# Tuning a nanobody against a phage protein

Target, a phage protein or one domain of it: MFIRGNTYNAWAAKALDEECFTQEVENGCHIEVRAREREDGDIEVLLCVYTATGQCVAERTKQLPGAEWTVQDALKRGIDQAERIAGGESGRLPCADAHGHDDD

Starting nanobody: QVQLVESGGGLVQAGGSLRLSCAASGFIENIHQMNWFRRAPGKEREFVAAISSDDRRTFYTDSVQGRFTISRDHAKNTVSLQMNSLRPEDTAVYYCAALVQHSRGFNNYWGQGTRVTVSA

Structure prediction before any mutation:
Amino acid sequence: MFIRGNTYNAWAAKALDEECFTQEVENGCHIEVRAREREDGDIEVLLCVYTATGQCVAERTKQLPGAEWTVQDALKRGIDQAERIAGGESGRLPCADAHGHDDD
Amino acid sequence: QVQLVESGGGLVQAGGSLRLSCAASGFIENIHQMNWFRRAPGKEREFVAAISSDDRRTFYTDSVQGRFTISRDHAKNTVSLQMNSLRPEDTAVYYCAALVQHSRGFNNYWGQGTRVTVSA
Repeated sequence: MFIRGNTYNAWAAKALDEECFTQEVENGCHIEVRAREREDGDIEVLLCVYTATGQCVAERTKQLPGAEWTVQDALKRGIDQAERIAGGESGRLPCADAHGHDDD
Repeated sequence: QVQLVESGGGLVQAGGSLRLSCAASGFIENIHQMNWFRRAPGKEREFVAAISSDDRRTFYTDSVQGRFTISRDHAKNTVSLQMNSLRPEDTAVYYCAALVQHSRGFNNYWGQGTRVTVSA
């Protein structure tokens, strides 16, 4: 149905332990959030949203300071954000690219 | 469980070609995507190419676009990487990966890798 883009594929290239959340929400969107601790102690989060028809709405990463965040807190934040995006926060469907940019 | 076995690696001169193959076995019914990654000496593993389970979508890293082609043989449950116009910087261990969907998400399964050496 959908294929992973550059942001996901760069994430998947590393074999680090991670926490993962996936859900198919009511409108058929797939949301996926992954969070892990980097080697330097910071937390990185991957956020993905794809439509039921396989279009990428979001595929983004973010770094959070490890001194202020746990992996679990980062995951919860990413889940909340993914749910909002899937629910139409942007009002647009197509994903712009692996960096999460939209065409305006 | 998914088992992946790569083959086809070897030594080749720059400008040459190689074809890598990866056989998938075990619980393969929920494969979402097949991928190739590589790890060059002294570097981290990087993405090379992907193909969706329905073969309709492919994706390549910029450095191999136009030179490498990913394809699948559904009857044999194999994925191949045709590598043309090889360069010394393509020297790496190449890993096959299967992204498998299960009830709670997606996991990658990895092959052991096959070594490709491109001499100048």

The site centres on the target's N-terminal loop, including F2, I3 and R4, and the following helix, which carries N6, Y8, N9, A12 and A13. Target strand residues T22 and R34 also take part. Numbering is sequential along each chain, with no antibody scheme applied, and all mutations are in the binder.

Every structure and outcome here comes from computer prediction, with nothing measured in a lab. Each step modifies the current lead, initially the starting nanobody.

## Step 1: I51V, R57I, F106N

Q: I51 grazes target I3, while R57 packs against it and hydrogen-bonds to the target G54 backbone. F106 rests on target F2, R4 and H30, and its backbone bonds to target R34. Do I51V, R57I and F106N weaken the binder's hold?

A: Yes, the predicted hold is far weaker, with no reliable placement on the target. Losing the F106 ring may matter, but the mutations cannot be separated.

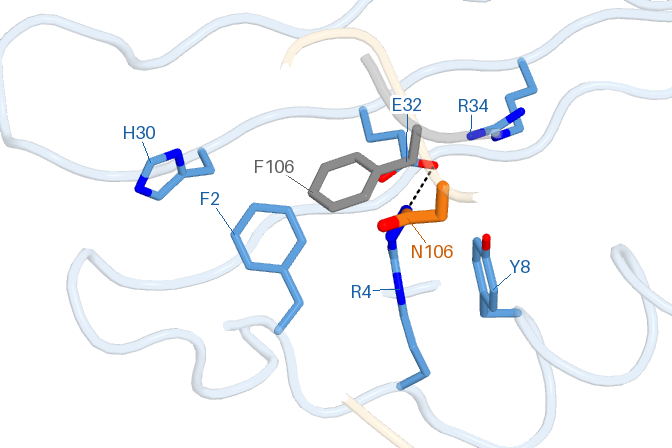
F106N near target F2, R4, Y8, H30, E32 and R34, with the old side chain gray, the new one orange and target residues blue. Here and below, any dashes link polar atoms that lie close in one sampled model; the text follows the consensus of the predictions, so the two can differ.

## Step 2: Q33Y, F59N, R104S

Q: Q33 contacts target I3 and R4, bonding to the latter's backbone. F59 covers target G5 and N6, and the R104 backbone bonds to target T22. Is binding worse or better with Q33Y, F59N and R104S?

A: Far worse, by prediction, and the pose becomes uncertain. Crowding at 33 or lost aromatic packing at 59 could contribute.

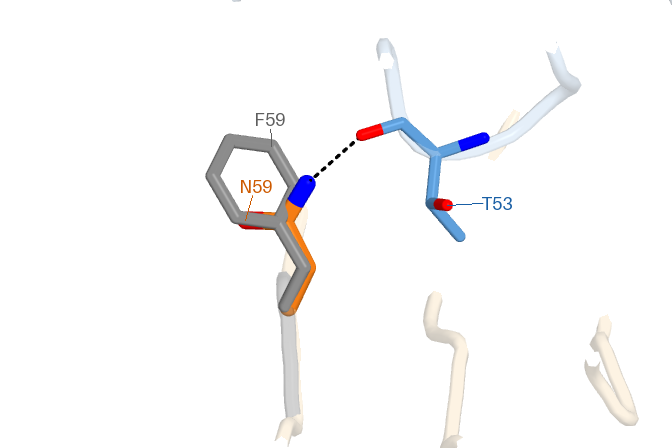
F59N near target T53, with the old binder overlaid on the new pose.

## Step 3: H32Y, A50V, T58I

Q: H32 packs against target F2 and hydrogen-bonds to its backbone, while A50 and T58 skim target I3. Would you expect H32Y, A50V and T58I to help engagement?

A: No, they are expected to hinder it greatly, and no dependable pose emerges. Each adds bulk, possibly too much beside the target's N-terminal loop.

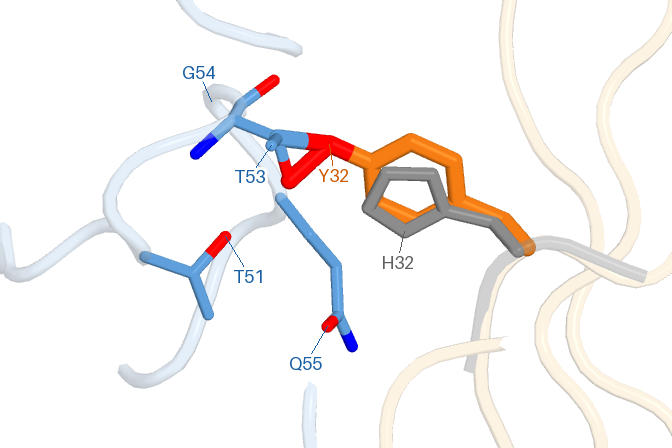
H32Y near target T51, T53, G54 and Q55, with the old binder overlaid on the new pose.

## Step 4: H32M

Q: H32, in CDR1, offers target F2 both packing and a hydrogen bond. Does H32M alone loosen the hold?

A: Yes, the modelled hold drops sharply, leaving the binder's position unclear. Methionine can pack but lacks histidine's polar nitrogens, which suggests that the hydrogen bond matters.

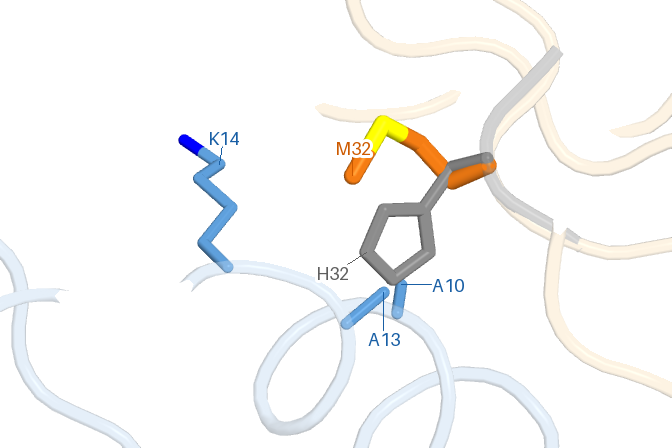
H32M near target A10, A13 and K14, with the old binder overlaid on the new pose.

## Step 5: L99E

Q: L99, in CDR3, lies against target R4 and Y8. Does binding get worse or better with L99E?

A: Better, by prediction, and this becomes the current lead. Glutamate keeps the packing while adding a salt bridge to target R4 and a hydrogen bond to target Y8. Leucine cannot satisfy these polar groups, and pairing them probably outweighs the like charge of nearby target E32.

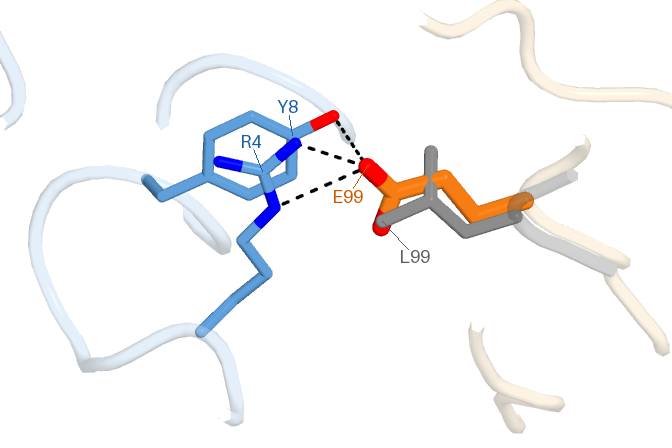
L99E with target R4 and Y8.

## Step 6: F59W

Q: F59, in CDR2, covers target G5 and N6, where loop meets helix. Should F59W help the binder engage?

A: No, predicted engagement suffers badly, and no trustworthy pose remains. Tryptophan is still aromatic, but its larger ring system may not fit so close to the target backbone.

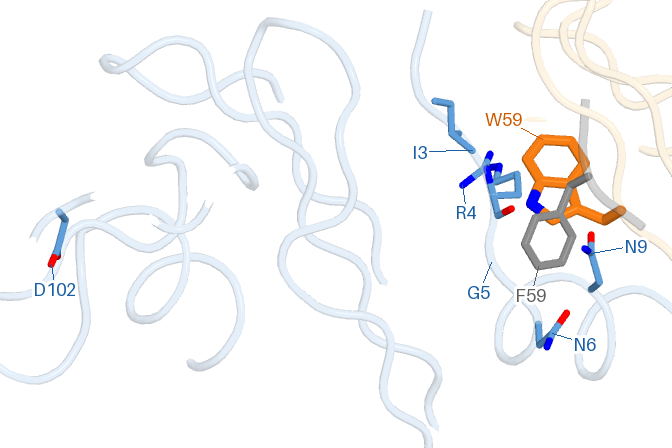
F59W with target I3, R4, G5, N6, N9 and D102.

## Step 7: F59Q

Q: Does F59Q, replacing the same ring over target G5 and N6 with an amide, reduce the hold?

A: Yes, the computed hold is reduced. Q59 hydrogen-bonds to target N9 but gives up the packing. Elsewhere, binder F106 gains contact with target E32 and loses its backbone bond to target R34. The new polar contact apparently cannot replace a flat, nonpolar face.

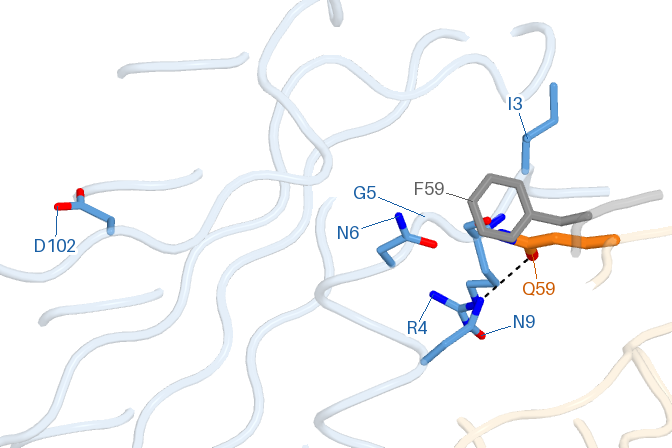
F59Q with target I3, R4, G5, N6, N9 and D102.

## Step 8: S52Y

Q: S52, in CDR2, only brushes target M1 and I3. Is binding worse or better with S52Y?

A: Much worse in the prediction, with no convincing placement. Serine may occupy a space too tight for tyrosine, since light contact need not mean spare room.

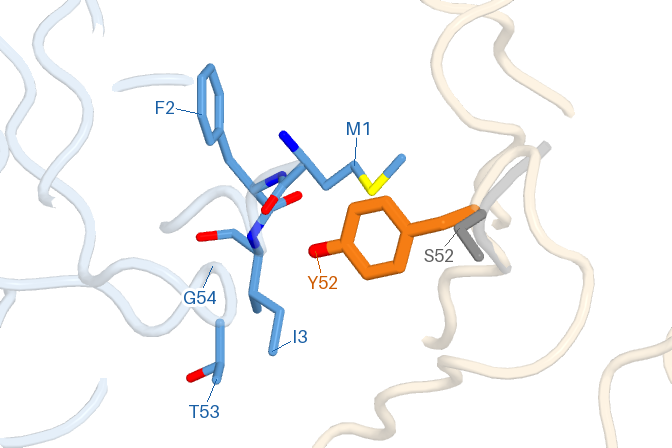
S52Y near target M1, F2, I3, T53 and G54, with the old binder overlaid on the new pose.

## Step 9: N108M

Q: N108, in CDR3, lightly touches target Y8 and A12. Would you expect N108M to aid engagement?

A: Yes, it is predicted to help, and it joins L99E in the current lead. M108 touches the same residues just as lightly, so the contacts do not explain the gain. A nonpolar side chain may simply suit this helix face.

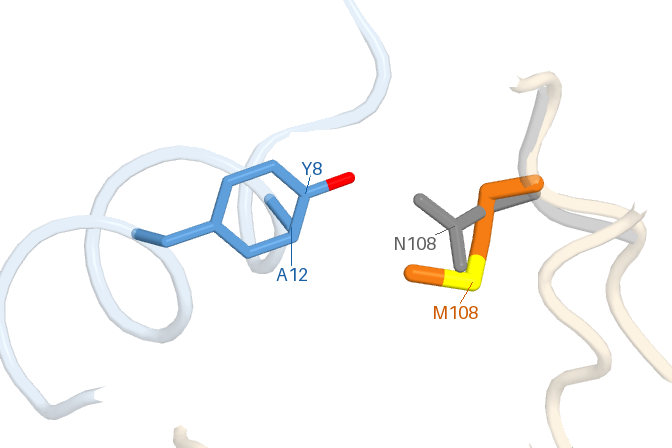
N108M with target Y8 and A12.

## Step 10: D54Y, F59D, F106R

Q: D54 rests on target M1, and F59 on target G5 and N6. F106 meets target F2 and H30, with a backbone bond to target R34. Do D54Y, F59D and F106R weaken the hold?

A: Yes, the predicted hold is greatly weakened and the pose is unresolved. Exchanging aromatic rings for charges plausibly spoils packing, though no single mutation can be blamed.

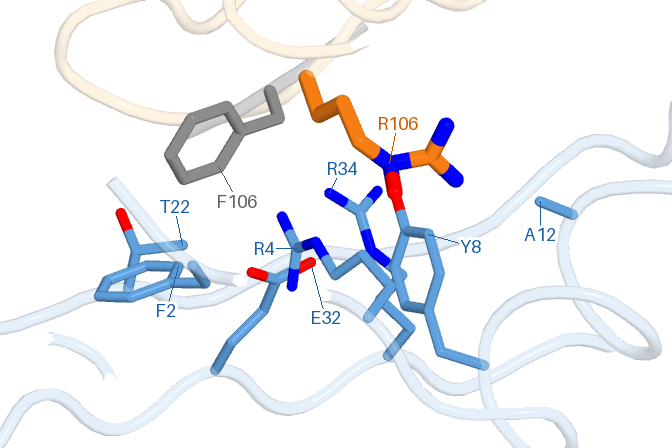
F106R with target F2, R4, Y8, A12, T22, E32 and R34.

## Step 11: R56G

Q: R56, in CDR2, has no consistent contact with the target. Does R56G make binding worse or better?

A: Far worse, as modelled. G56 also lacks steady contact, but its neighbour R57 loses hydrogen bonds to the backbone of target T53 and G54. Glycine may make CDR2 too flexible to present its other residues well.

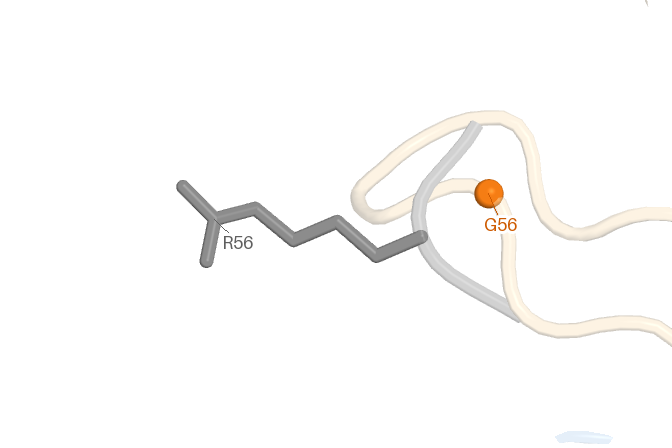
R56G, with no target residue near enough to draw.

## Step 12: Q33W, S52L, F106I

Q: Q33 leans on target R4, and S52 skims target M1 and I3. F106 contacts target F2, H30 and R34. Should Q33W, S52L and F106I help engagement?

A: No, they are predicted to hinder it severely, leaving no credible pose. Added bulk at 33 or 52 and the missing ring at 106 are all possible causes.

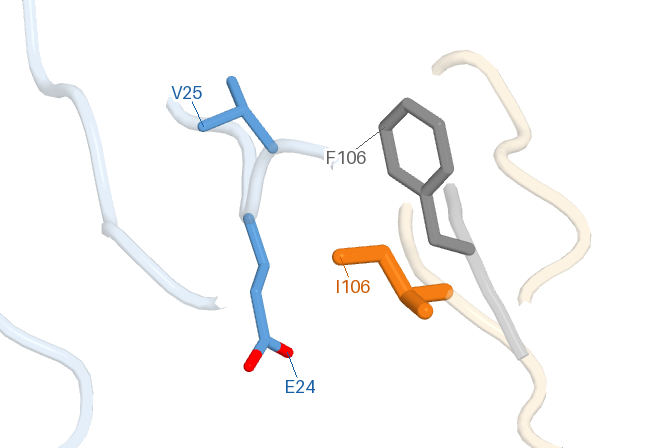
F106I near target E24 and V25, with the old binder overlaid on the new pose.

## Step 13: H32Y, S52G, R57H

Q: H32 packs against and bonds to target F2, and S52 grazes target M1 and I3. R57 lies on target I3 and bonds to the backbone of target M1, T53 and G54. Do H32Y, S52G and R57H reduce the hold?

A: Yes, the computed hold falls steeply, and placement is unreliable. H32Y also appears in step 3, making it a suspect, but neither step isolates it.

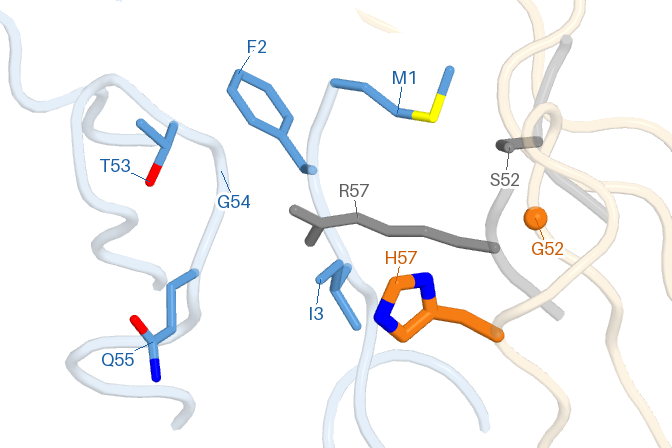
R57H and S52G with target M1, F2, I3, T53, G54 and Q55.

## Step 14: H32N, R57Y, R104G

Q: H32 meets target F2, and R57 contacts target M1, I3, T53 and G54. R104 now only brushes target C20 and T22. Is binding worse or better with H32N, R57Y and R104G?

A: Better, by prediction, and all three enter the current lead. N32 preserves the packing and backbone bond at target F2, and G104 grazes target T22. Y57 packs against target I3 without arginine's hydrogen bonds, so those appear dispensable here.

Elsewhere, Q33 gains a hydrogen bond to target N9, F47 reaches target N6, and F59 reaches target I3. E99 is no longer close to target E32, and F106 leaves target H30. The interface may have settled into a better fit, but credit belongs to the combination.

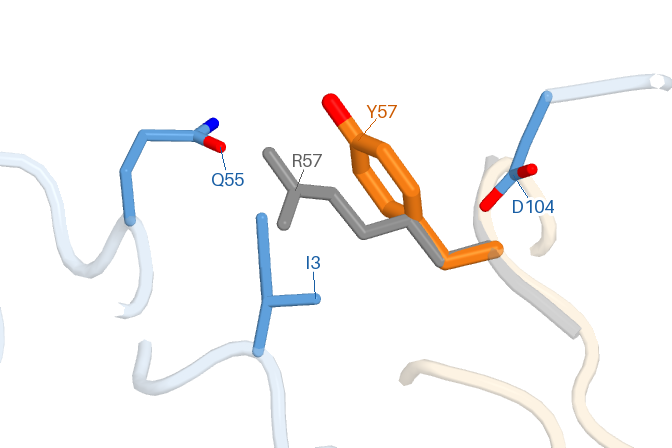
R57Y near target I3, Q55 and D104, with the old binder overlaid on the new pose.

## Step 15: N32R

Q: N32 sits against target F2 and bonds to its backbone. Would you expect N32R to help engagement?

A: No, modelled engagement is far poorer, with no settled pose. Arginine can hydrogen-bond, but it is probably too long, and its charge may repel target R4.

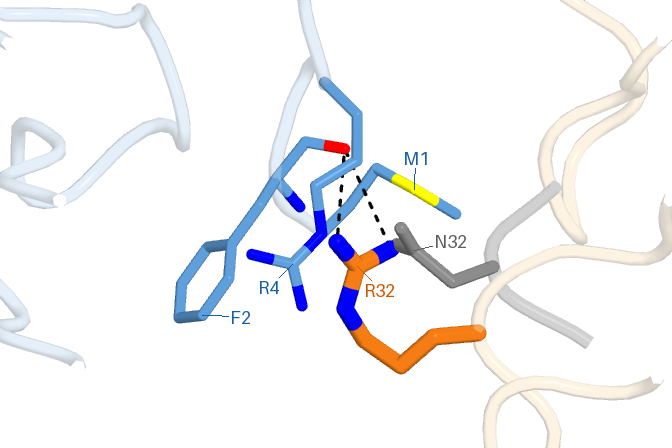
N32R with target M1, F2 and R4.

## Step 16: E99L

Q: E99 forms a salt bridge with target R4 and both packs against and hydrogen-bonds to target Y8. Does E99L loosen the hold?

A: Yes, the predicted hold is much weaker and the pose uncertain. Leucine can make neither polar interaction, which supports the interpretation of step 5.

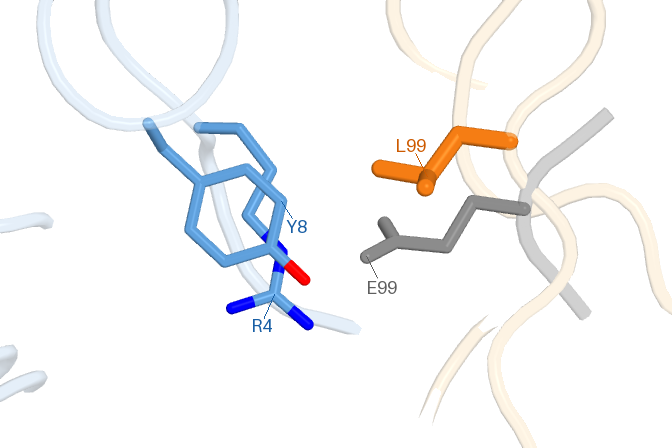
E99L with target R4 and Y8.

## What this target wants

The best design is the lead from step 14. It carries H32N, R57Y, L99E, R104G and N108M, and is predicted to bind far better than the start, with a confidently modelled interface.

Final nanobody: QVQLVESGGGLVQAGGSLRLSCAASGFIENINQMNWFRRAPGKEREFVAAISSDDRYTFYTDSVQGRFTISRDHAKNTVSLQMNSLRPEDTAVYYCAAEVQHSGGFNMYWGQGTRVTVSA

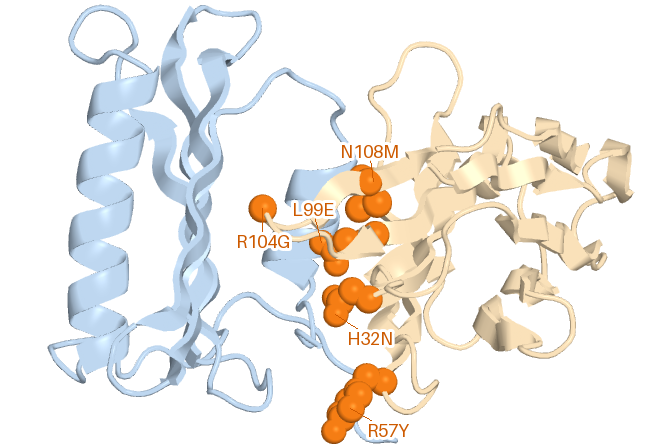
The final complex, with the target pale blue, the binder pale orange and side chains that differ from the start as orange spheres.

The predictions most clearly favor glutamate at binder position 99, pairing with target R4 and Y8. At 32 they favor a compact polar residue, histidine or asparagine, bonding to the target F2 backbone. Methionine is preferred to asparagine at 108, for reasons that remain unclear.

Aromatic packing carries much of the rest. Phenylalanine is the best residue tried at 59, covering target I3, R4 and N6. Y57 meets target I3 and F106 meets target F2, although neither position is varied alone. Q33 bridges target R4 and N9, while framework residues F37, R45, F47, Y60 and W110 line the target helix.

The predictions argue against methionine or arginine at 32, a bulky ring at 52, a larger or polar replacement at 59, and leucine at 99. They also disfavor glycine at 56, where a residue without steady target contact may still support the binding loop.